The starting design was a 78-residue minibinder, a pair of helices joined by a short loop, set against a resolvase-like protein from Pseudomonas.

Target: MATIAYVLASSTDDQSAFLQVRDIGKTDHWFVEEASCGSISILKRPELLKAHKFLRKGDTFVVATVDTLSNSPREVLGALQMLQKKGVSIVFVREDFNLSTTFGRAYLATLRSMVKLERTLLGTHGGALATKRIGVPGVISSQPES

Starting binder: MSALERRIRRVEQEIKDAERLRILMPRAFRNLVRRLRARGVEITDDIIEFFRELREQVRRARDRLRRRLARLRAELAA

Predicted starting complex, target first:
Amino acid sequence: MATIAYVLASSTDDQSAFLQVRDIGKTDHWFVEEASCGSISILKRPELLKAHKFLRKGDTFVVATVDTLSNSPREVLGALQMLQKKGVSIVFVREDFNLSTTFGRAYLATLRSMVKLERTLLGTHGGALATKRIGVPGVISSQPES
Amino acid sequence: MSALERRIRRVEQEIKDAERLRILMPRAFRNLVRRLRARGVEITDDIIEFFRELREQVRRARDRLRRRLARLRAELAA
């Protein structure tokens, strides 16, 4: 089991990449993406793709903050789902939580709800189709409250 | 450490994680609002209510964990 870090370098202000490395700390492997790749789809980022191919079930993927992956909730959600399908643990250092916990999964469910709301408001389906399908632990009536 | 004590420690950690989530959610919502405004979407009362309901759901989950912790602690004391 290995800890693999992903860093997005900055070409204009290198302190951003330095701060990411400092915040992440010790890892077994590093993947460092060029700053220019931060503006392209996460599916096309060469170092992120290499990291994905390198990761094995039981490994830990570490990033300094969610925004290093993307400012788009849709892209963040997609990346997290791909890694979780592979059985990879995911840590966001600055947010100080691990997505393998119950409330880490609640954060993921929050992102899903926000992606759905964003799509509705931007006219993907043209209406107020918002539903109460928000998946926060203890919200869905699968167990009686005791 | 006994099985009951391990269960108590786990529930204590989940409560701390719920408190941490209550800090992170406003930040995630602010990012959403920023993106919506950049695309010309008005931040309506419905959008604000969506977020308020989500925060309430997290609060309810934390309160259930606190009640469970109280029951486990009572069991340990017996």

All structures and effects on binding here are a model's predictions, plausible but never measured.

The binder lay along a largely hydrophobic target helix. At one end, its Asp17, Ala18, Leu21, Ala61 and Leu65 gathered around target Phe103. Further along, Ala28 and Leu32 met target Met114, Phe50 met target Ser113 and Leu117, and Leu36 and Ile47 reached target Leu121. Off to the side, binder Arg20 and Arg27 formed salt bridges with target Asp96 and Glu95, respectively. Below, residues belong to the binder unless marked as the target's.

## Candidate 1: positions 24, 32 and 53

Leu24→Tyr/Leu32→His/Glu53→Asp came out behind the starting design in the prediction. Leu24 had rested against target Glu95 and Phe97, and Leu32 against target Met114 and Glu118, while Glu53 had no stable partner. The variant could not be placed reliably, perhaps because more polar rings fitted poorly where the leucines had been.

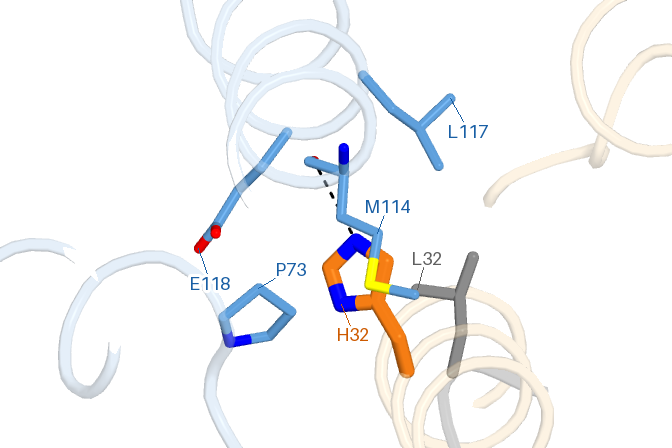
Leu32→His near target Met114, Leu117 and Glu118, with the old side chain in gray, the new one in orange and target residues in blue. Throughout, dashed lines are the polar contacts of just the one model drawn; the text counts only contacts that most of the models share.

## Candidate 2: positions 17, 28 and 67

With Asp17→Phe/Ala28→Val/Arg67→Tyr, the modelled interaction got weaker. Asp17 had touched target Phe103 and Ala28 target Met114, whereas Arg67 made no lasting contact. Larger side chains at 17 and 28 may have crowded the interface, but no dependable binding arrangement emerged to check this.

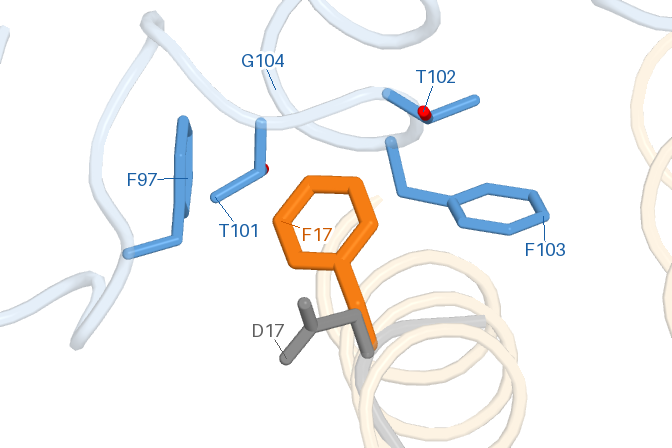
Asp17→Phe, overlaid on the earlier pose, near target Phe97, Thr101 and Phe103.

## Candidate 3: positions 21, 29, 41 and 50

Leu21→Ile/Phe29→Met/Val41→Thr/Phe50→Ser was expected to reduce affinity. Phe29 and Val41 had only grazed the target, but Leu21 had leaned on target Phe103 and Tyr107, and Phe50 had covered target Ser113 and Leu117. Serine offers little hydrophobic surface, a plausible cost, although the variant's placement was too uncertain to single out any mutation.

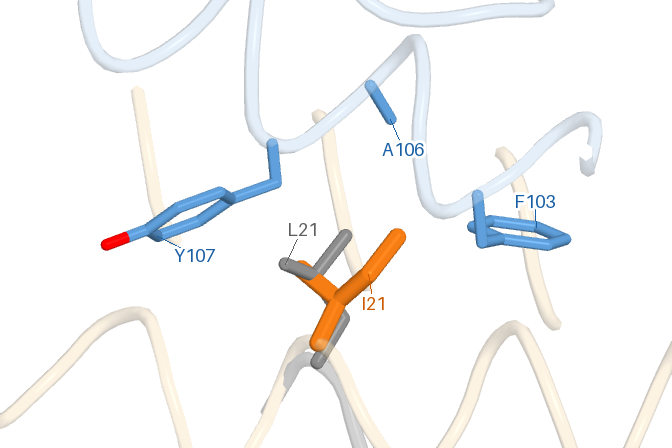
Leu21→Ile, overlaid on the earlier pose, beside target Phe103, Ala106 and Tyr107.

## Candidate 4: position 27

Arg27→Gln left the predicted interaction about the same. The salt bridge to target Glu95 disappeared, the binder shifted, and glutamine hydrogen-bonded to target Asp67. One polar contact apparently compensated for the other. The starting design remained the current lead.

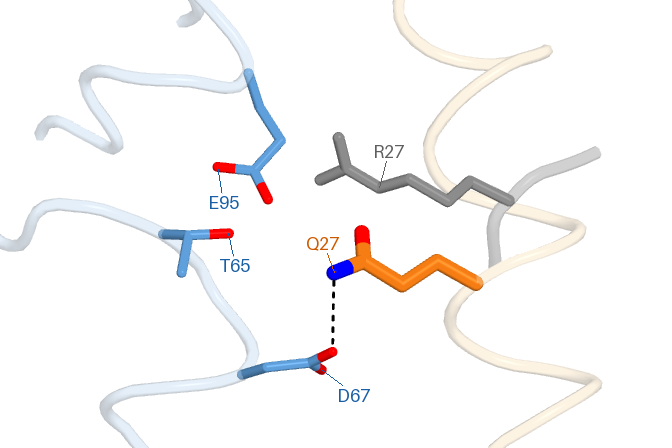
Arg27→Gln with target Thr65, Asp67 and Glu95.

## Candidate 5: position 21

On its own, Leu21→Lys weakened the modelled interaction. Leucine had nestled against target Phe103 and Tyr107, and with lysine the model found no convincing fit. Burying a charge beside these aromatic rings would mean stripping away its water, which probably explains the result.

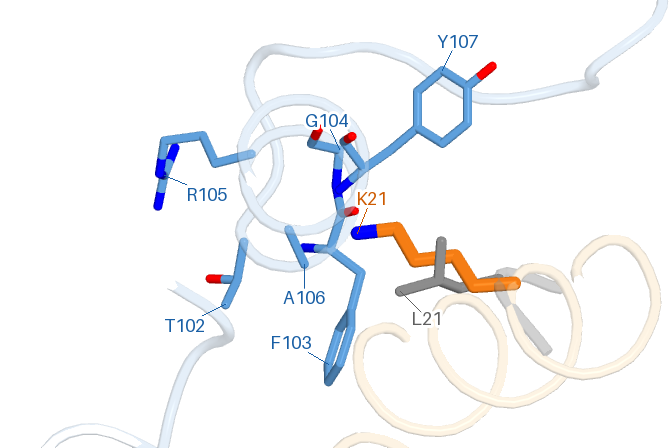
Leu21→Lys, overlaid on the earlier pose, near target Phe103, Ala106 and Tyr107.

## Candidate 6: positions 14, 50 and 62

Glu14→Gln/Phe50→Trp/Arg62→Lys came out far ahead in the prediction and became the current lead. Trp50 kept phenylalanine's contacts with target Ser113 and Leu117, added target Met114, Thr131, Ile134 and Val136, and hydrogen-bonded to the backbone of target Gly135. The binder shifted, and Glu53 and Leu54 also met target Val136.

Position 14 stayed marginal and position 62 stayed clear of the target. Tryptophan, with its broad ring and hydrogen-bond donor, is therefore the likeliest contributor, though it was not tested alone.

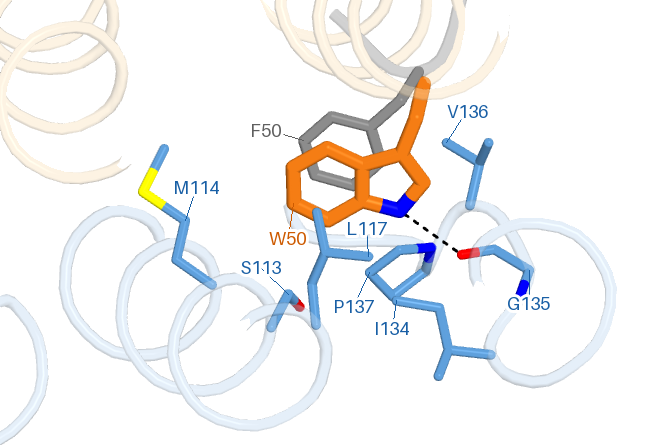
Phe50→Trp among target Ser113, Met114, Leu117, Ile134, Gly135 and Val136.

## Candidate 7: positions 20, 24, 27 and 65

Arg20→Asp/Leu24→Phe/Arg27→Leu/Leu65→Phe made the modelled interaction much weaker than the current lead's. The salt bridges to target Asp96 and Glu95 both vanished. Leu24 had nested among target Val66, Glu95, Phe97 and Tyr107, but Phe24 kept only the last and met target Phe103. Phe65 traded target Phe103 for Ile140. Together, the mutations seem to have detached the binder from the acidic patch.

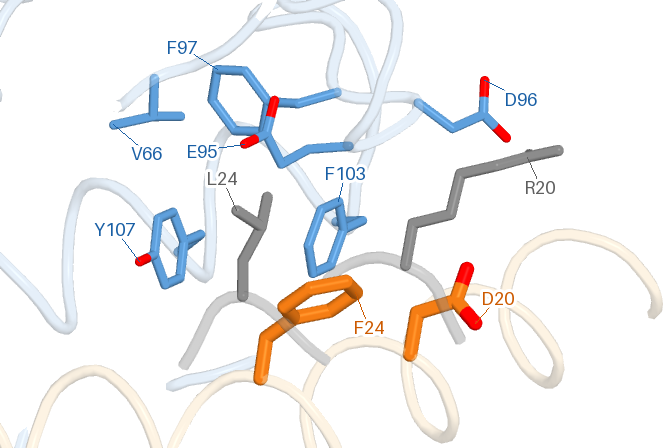
Leu24→Phe and Arg20→Asp near target Glu95, Asp96, Phe97, Phe103 and Tyr107.

## Candidate 8: position 52

Arg52→Glu made essentially no difference to the prediction and was not kept. Neither side chain had a steady partner on the target, which presumably explains why even a charge reversal was tolerated.

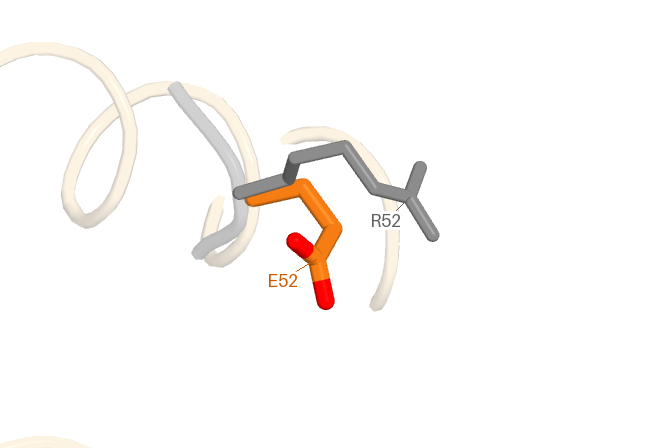
Arg52→Glu, with no target residue close enough to be drawn.

## Candidate 9: position 51

Phe51→Leu fell behind the current lead in the prediction. Phenylalanine had reached target Met114, whereas leucine made no lasting contact, and neighboring Trp50 lost touch with target Thr131. Hydrophobicity alone was apparently not enough here: the ring's extra reach seems to matter.

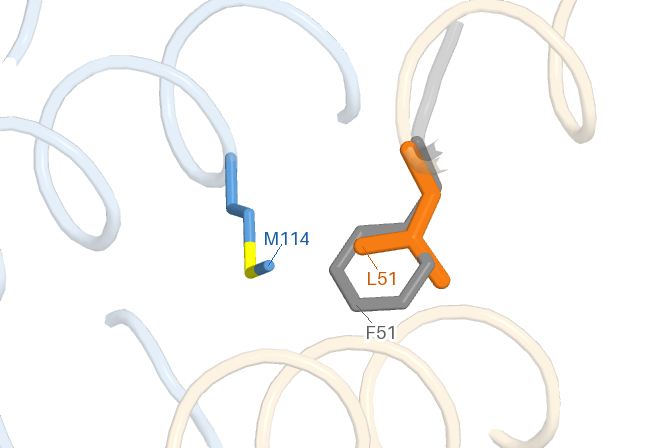
Phe51→Leu beside target Met114.

## Candidate 10: positions 21, 57 and 61

A large drop in affinity was predicted for Leu21→Thr/Gln57→Val/Ala61→Leu. Thr21 merely brushed target Phe97 and Phe103, where leucine had sat firmly against target Phe103 and Tyr107. Gln57 had hydrogen-bonded to the backbone of target Pro137, Val139 and Ile140, which a valine side chain cannot do, and Val57 simply touched target Val136. Leu61 kept target Phe103 but lost Ile140. Both poorer packing and lost hydrogen bonds could have contributed.

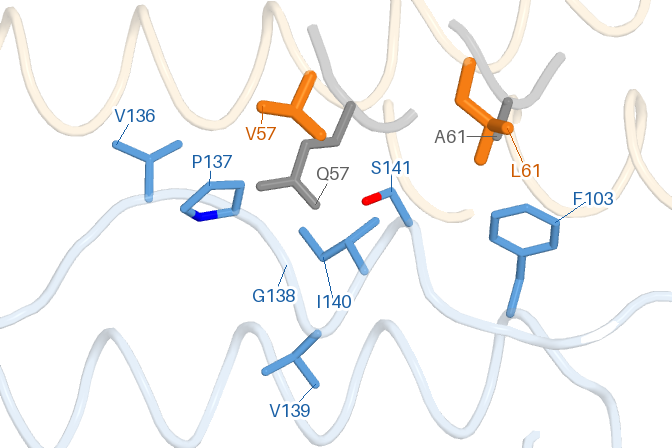
Gln57→Val and Ala61→Leu near target Phe103 and the stretch from Val136 to Ser141.

## Candidate 11: positions 7, 18, 32 and 46

Arg7→Ala/Ala18→Ile/Leu32→Arg/Asp46→Leu finished far behind in the prediction, without a trustworthy placement. Arg7 and Asp46 had made little or no contact. More likely culprits are the bulkier isoleucine where Ala18 had met target Phe103, and the charged arginine where Leu32 had covered target Met114, even with target Glu118 nearby.

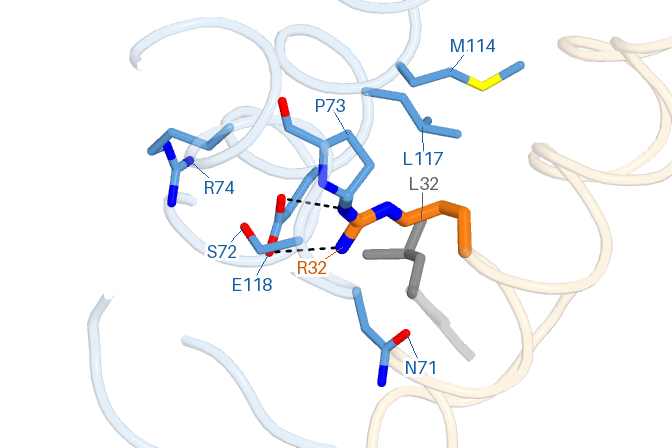
Leu32→Arg near target Pro73, Met114, Leu117 and Glu118.

## Candidate 12: position 20

With Arg20→Asn, the modelled interaction got stronger, making this the current lead. Arginine had formed a salt bridge with target Asp96, hydrogen-bonded to its backbone and touched target Phe97. Asparagine gave up the salt bridge but bonded to the backbone of both target Glu95 and Asp96, while Leu24 gained target Phe92. A short, neutral amide may let the helix settle more snugly here than a long charged chain does.

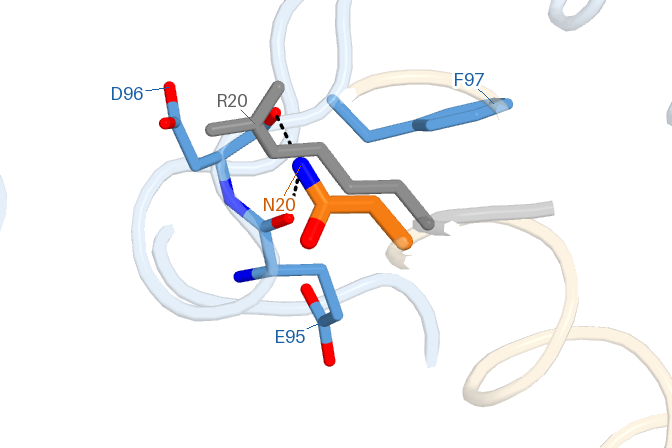
Arg20→Asn with target Glu95, Asp96 and Phe97.

## Candidate 13: positions 21, 32, 51 and 53

Leu21→Ala/Leu32→Ile/Phe51→Met/Glu53→Asp was expected to reduce affinity sharply. Leu21 had been lodged among target Phe97, Phe103 and Tyr107, Leu32 and Phe51 had shared target Met114, and Glu53 had touched target Val136. The model could not position the variant with any certainty. Shrinking or reshaping so many contact residues probably undid the fit, conservative as some swaps looked.

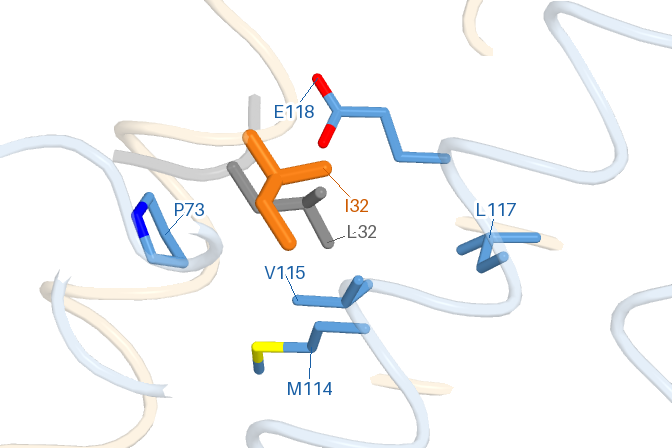
Leu32→Ile near target Met114, Val115, Leu117 and Glu118.

## Candidate 14: positions 20, 46 and 50

For Asn20→Arg/Asp46→Glu/Trp50→Phe, the modelled interaction got much weaker. Arg20 regained its salt bridge to target Asp96 but lacked the bond to the target's Glu95 backbone. Phe50 retained only target Ser113 and Leu117, and Glu46 lost what had been a faint contact. The decline fits the earlier gains with Asn20 and Trp50, though it cannot be divided among the mutations.

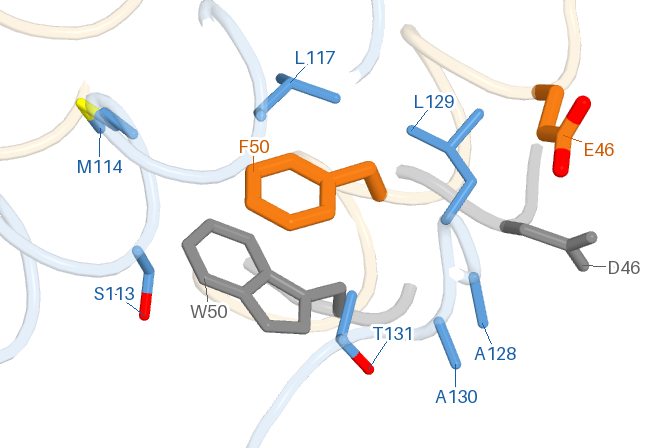
Trp50→Phe and Asp46→Glu near target Ser113, Met114, Leu117, Ala128 and Thr131.

## Candidate 15: positions 17, 54, 61 and 64

Asp17→Tyr/Leu54→Ala/Ala61→Val/Arg64→Tyr trailed the current lead by a wide margin in the prediction. Tyr17 added target Thr101, and Tyr64 reached target Ser142 and Pro144. However, Ala54 lost target Val136, Val61 lost target Phe103, and the unchanged Leu21 came away from target Phe97 and Phe103. New contacts at the rim apparently could not make up for a loosened center.

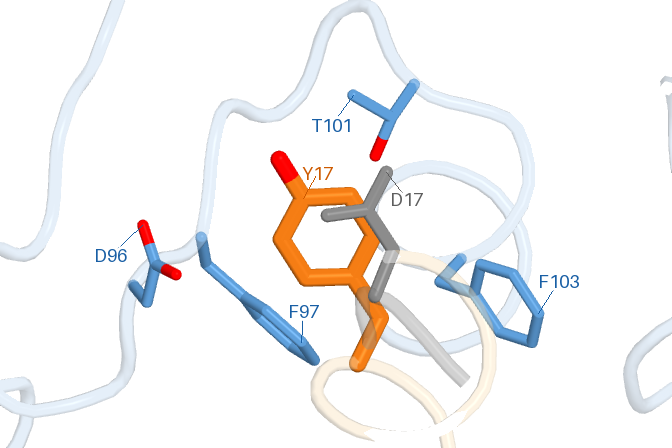
Asp17→Tyr near target Asp96, Phe97, Thr101 and Phe103.

## Candidate 16: positions 14, 16, 20 and 46

Predicted affinity fell steeply with Gln14→Phe/Lys16→Arg/Asn20→Asp/Asp46→Asn. Positions 14 and 46 remained peripheral, and Arg16 did not keep lysine's salt bridge to target Asp96. Asp20 touched target Glu95 and Phe97 but lost asparagine's backbone hydrogen bonds. Aspartate lacks the amide's donor group and brings negative charge to an acidic patch, making it a reasonable suspect.

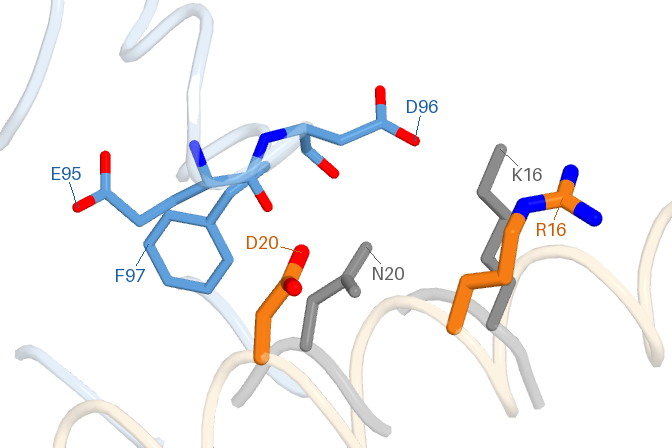
Asn20→Asp and Lys16→Arg beside target Glu95, Asp96 and Phe97.

## Candidate 17: positions 28, 50 and 64

Ala28→Leu/Trp50→Val/Arg64→Gln greatly weakened the modelled interaction, leaving no reliable binding geometry. Arg64 had only skimmed target Ile140, but Ala28 and Trp50 had both met target Met114. Leucine may have been too large for alanine's spot, and valine too small to cover the surface under tryptophan.

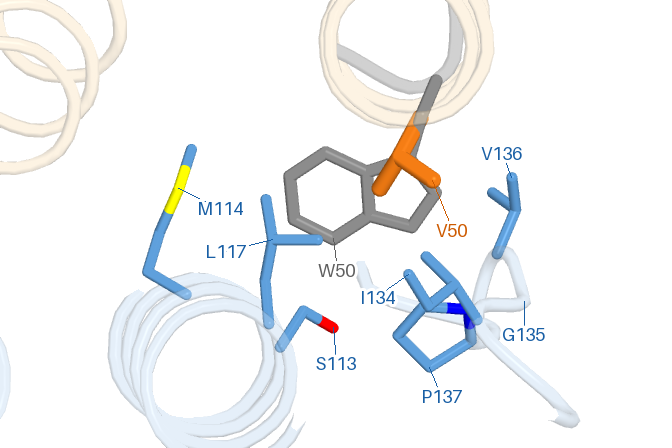
Trp50→Val near target Ser113, Met114, Leu117, Ile134 and Val136.

## Candidate 18: positions 14, 16, 22 and 26

Gln14→Glu/Lys16→Arg/Arg22→Leu/Pro26→Ala was expected to enhance affinity and took over as the current lead. The contacts do not explain why. Position 14 still only grazed target Phe103, positions 22 and 26 had no steady partners, and Arg16 lost the salt bridge to target Asp96. Trp50 even gave up target Ile134 and the bond to Gly135. Removing a proline may have steadied the first helix, but that was not tested separately.

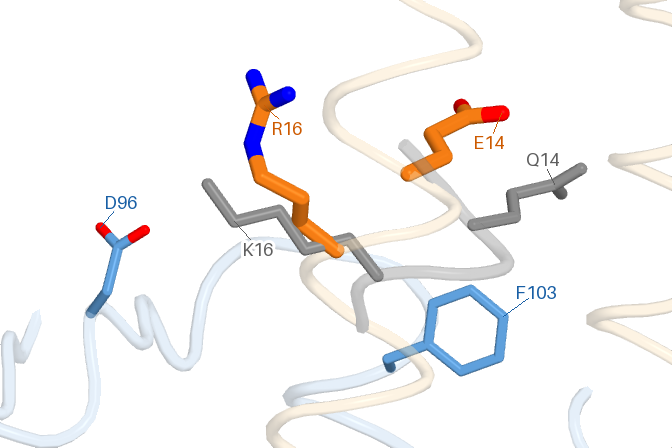
Gln14→Glu and Lys16→Arg with target Asp96 and Phe103.

## Candidate 19: positions 20, 26 and 50

Asn20→Arg/Ala26→Val/Trp50→Phe came out behind in the prediction. Arg20 lay against target Asp96 and Phe97 without asparagine's backbone hydrogen bonds. Phe50 touched the same target residues as tryptophan, Ser113, Met114 and Leu117, though with a smaller ring. Val26 stayed off the interface, but valine suits helices less well than alanine, so any of the mutations could have contributed.

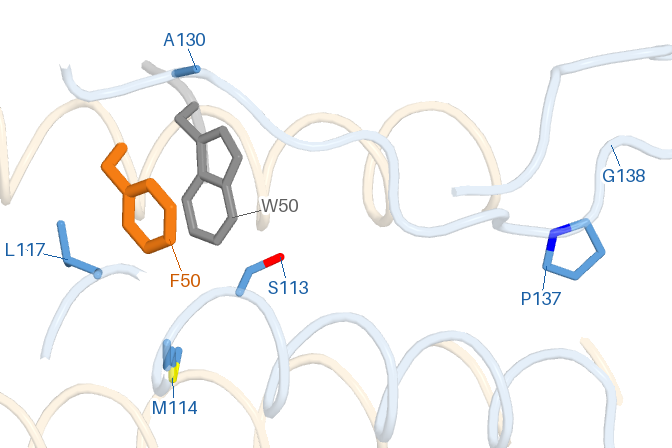
Trp50→Phe near target Ser113, Met114 and Leu117.

## The final design

Candidate 18 was the best overall, far ahead of the start in the prediction and with a confidently modelled interface. It carried Lys16→Arg/Arg20→Asn/Arg22→Leu/Pro26→Ala/Phe50→Trp/Arg62→Lys, with position 14 back at its original glutamate.

Final binder: MSALERRIRRVEQEIRDAENLLILMARAFRNLVRRLRARGVEITDDIIEWFRELREQVRRAKDRLRRRLARLRAELAA

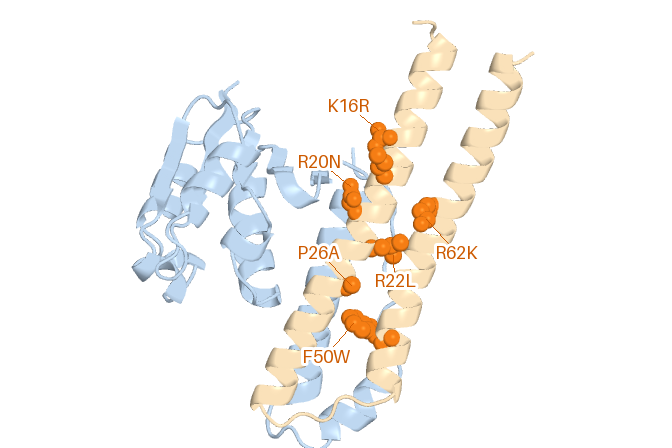
The final complex, with the target in pale blue, the binder in pale orange and side chains that differ from the start as orange spheres.

## What this target wants

The predictions favor well-fitted hydrophobic side chains at two sites. At the target's aromatic cluster of Phe97, Phe103 and Tyr107, they favor leucines at binder positions 21 and 24, with small alanines at 18 and 61 beside target Phe103. Around target Met114 and Leu117, they favor Ala28, Leu32, Trp50 and Phe51. Leu36 and Ile47 extend this surface to target Leu121, but were never varied.

At the target's acidic Glu95 and Asp96, the preferred partner is a neutral Asn20 that hydrogen-bonds to the backbone. Salt bridges appeared less important: those from positions 16, 20 and 27 could each be given up without a net predicted loss.

The clearest things to avoid are lysine at 21 and leucine in place of the ring at 51. On less direct evidence, from combined mutations, the predictions also disfavor aspartate at 20, smaller residues at 21 or 50, polar residues at 32, and extra bulk at 18, 28 or 61.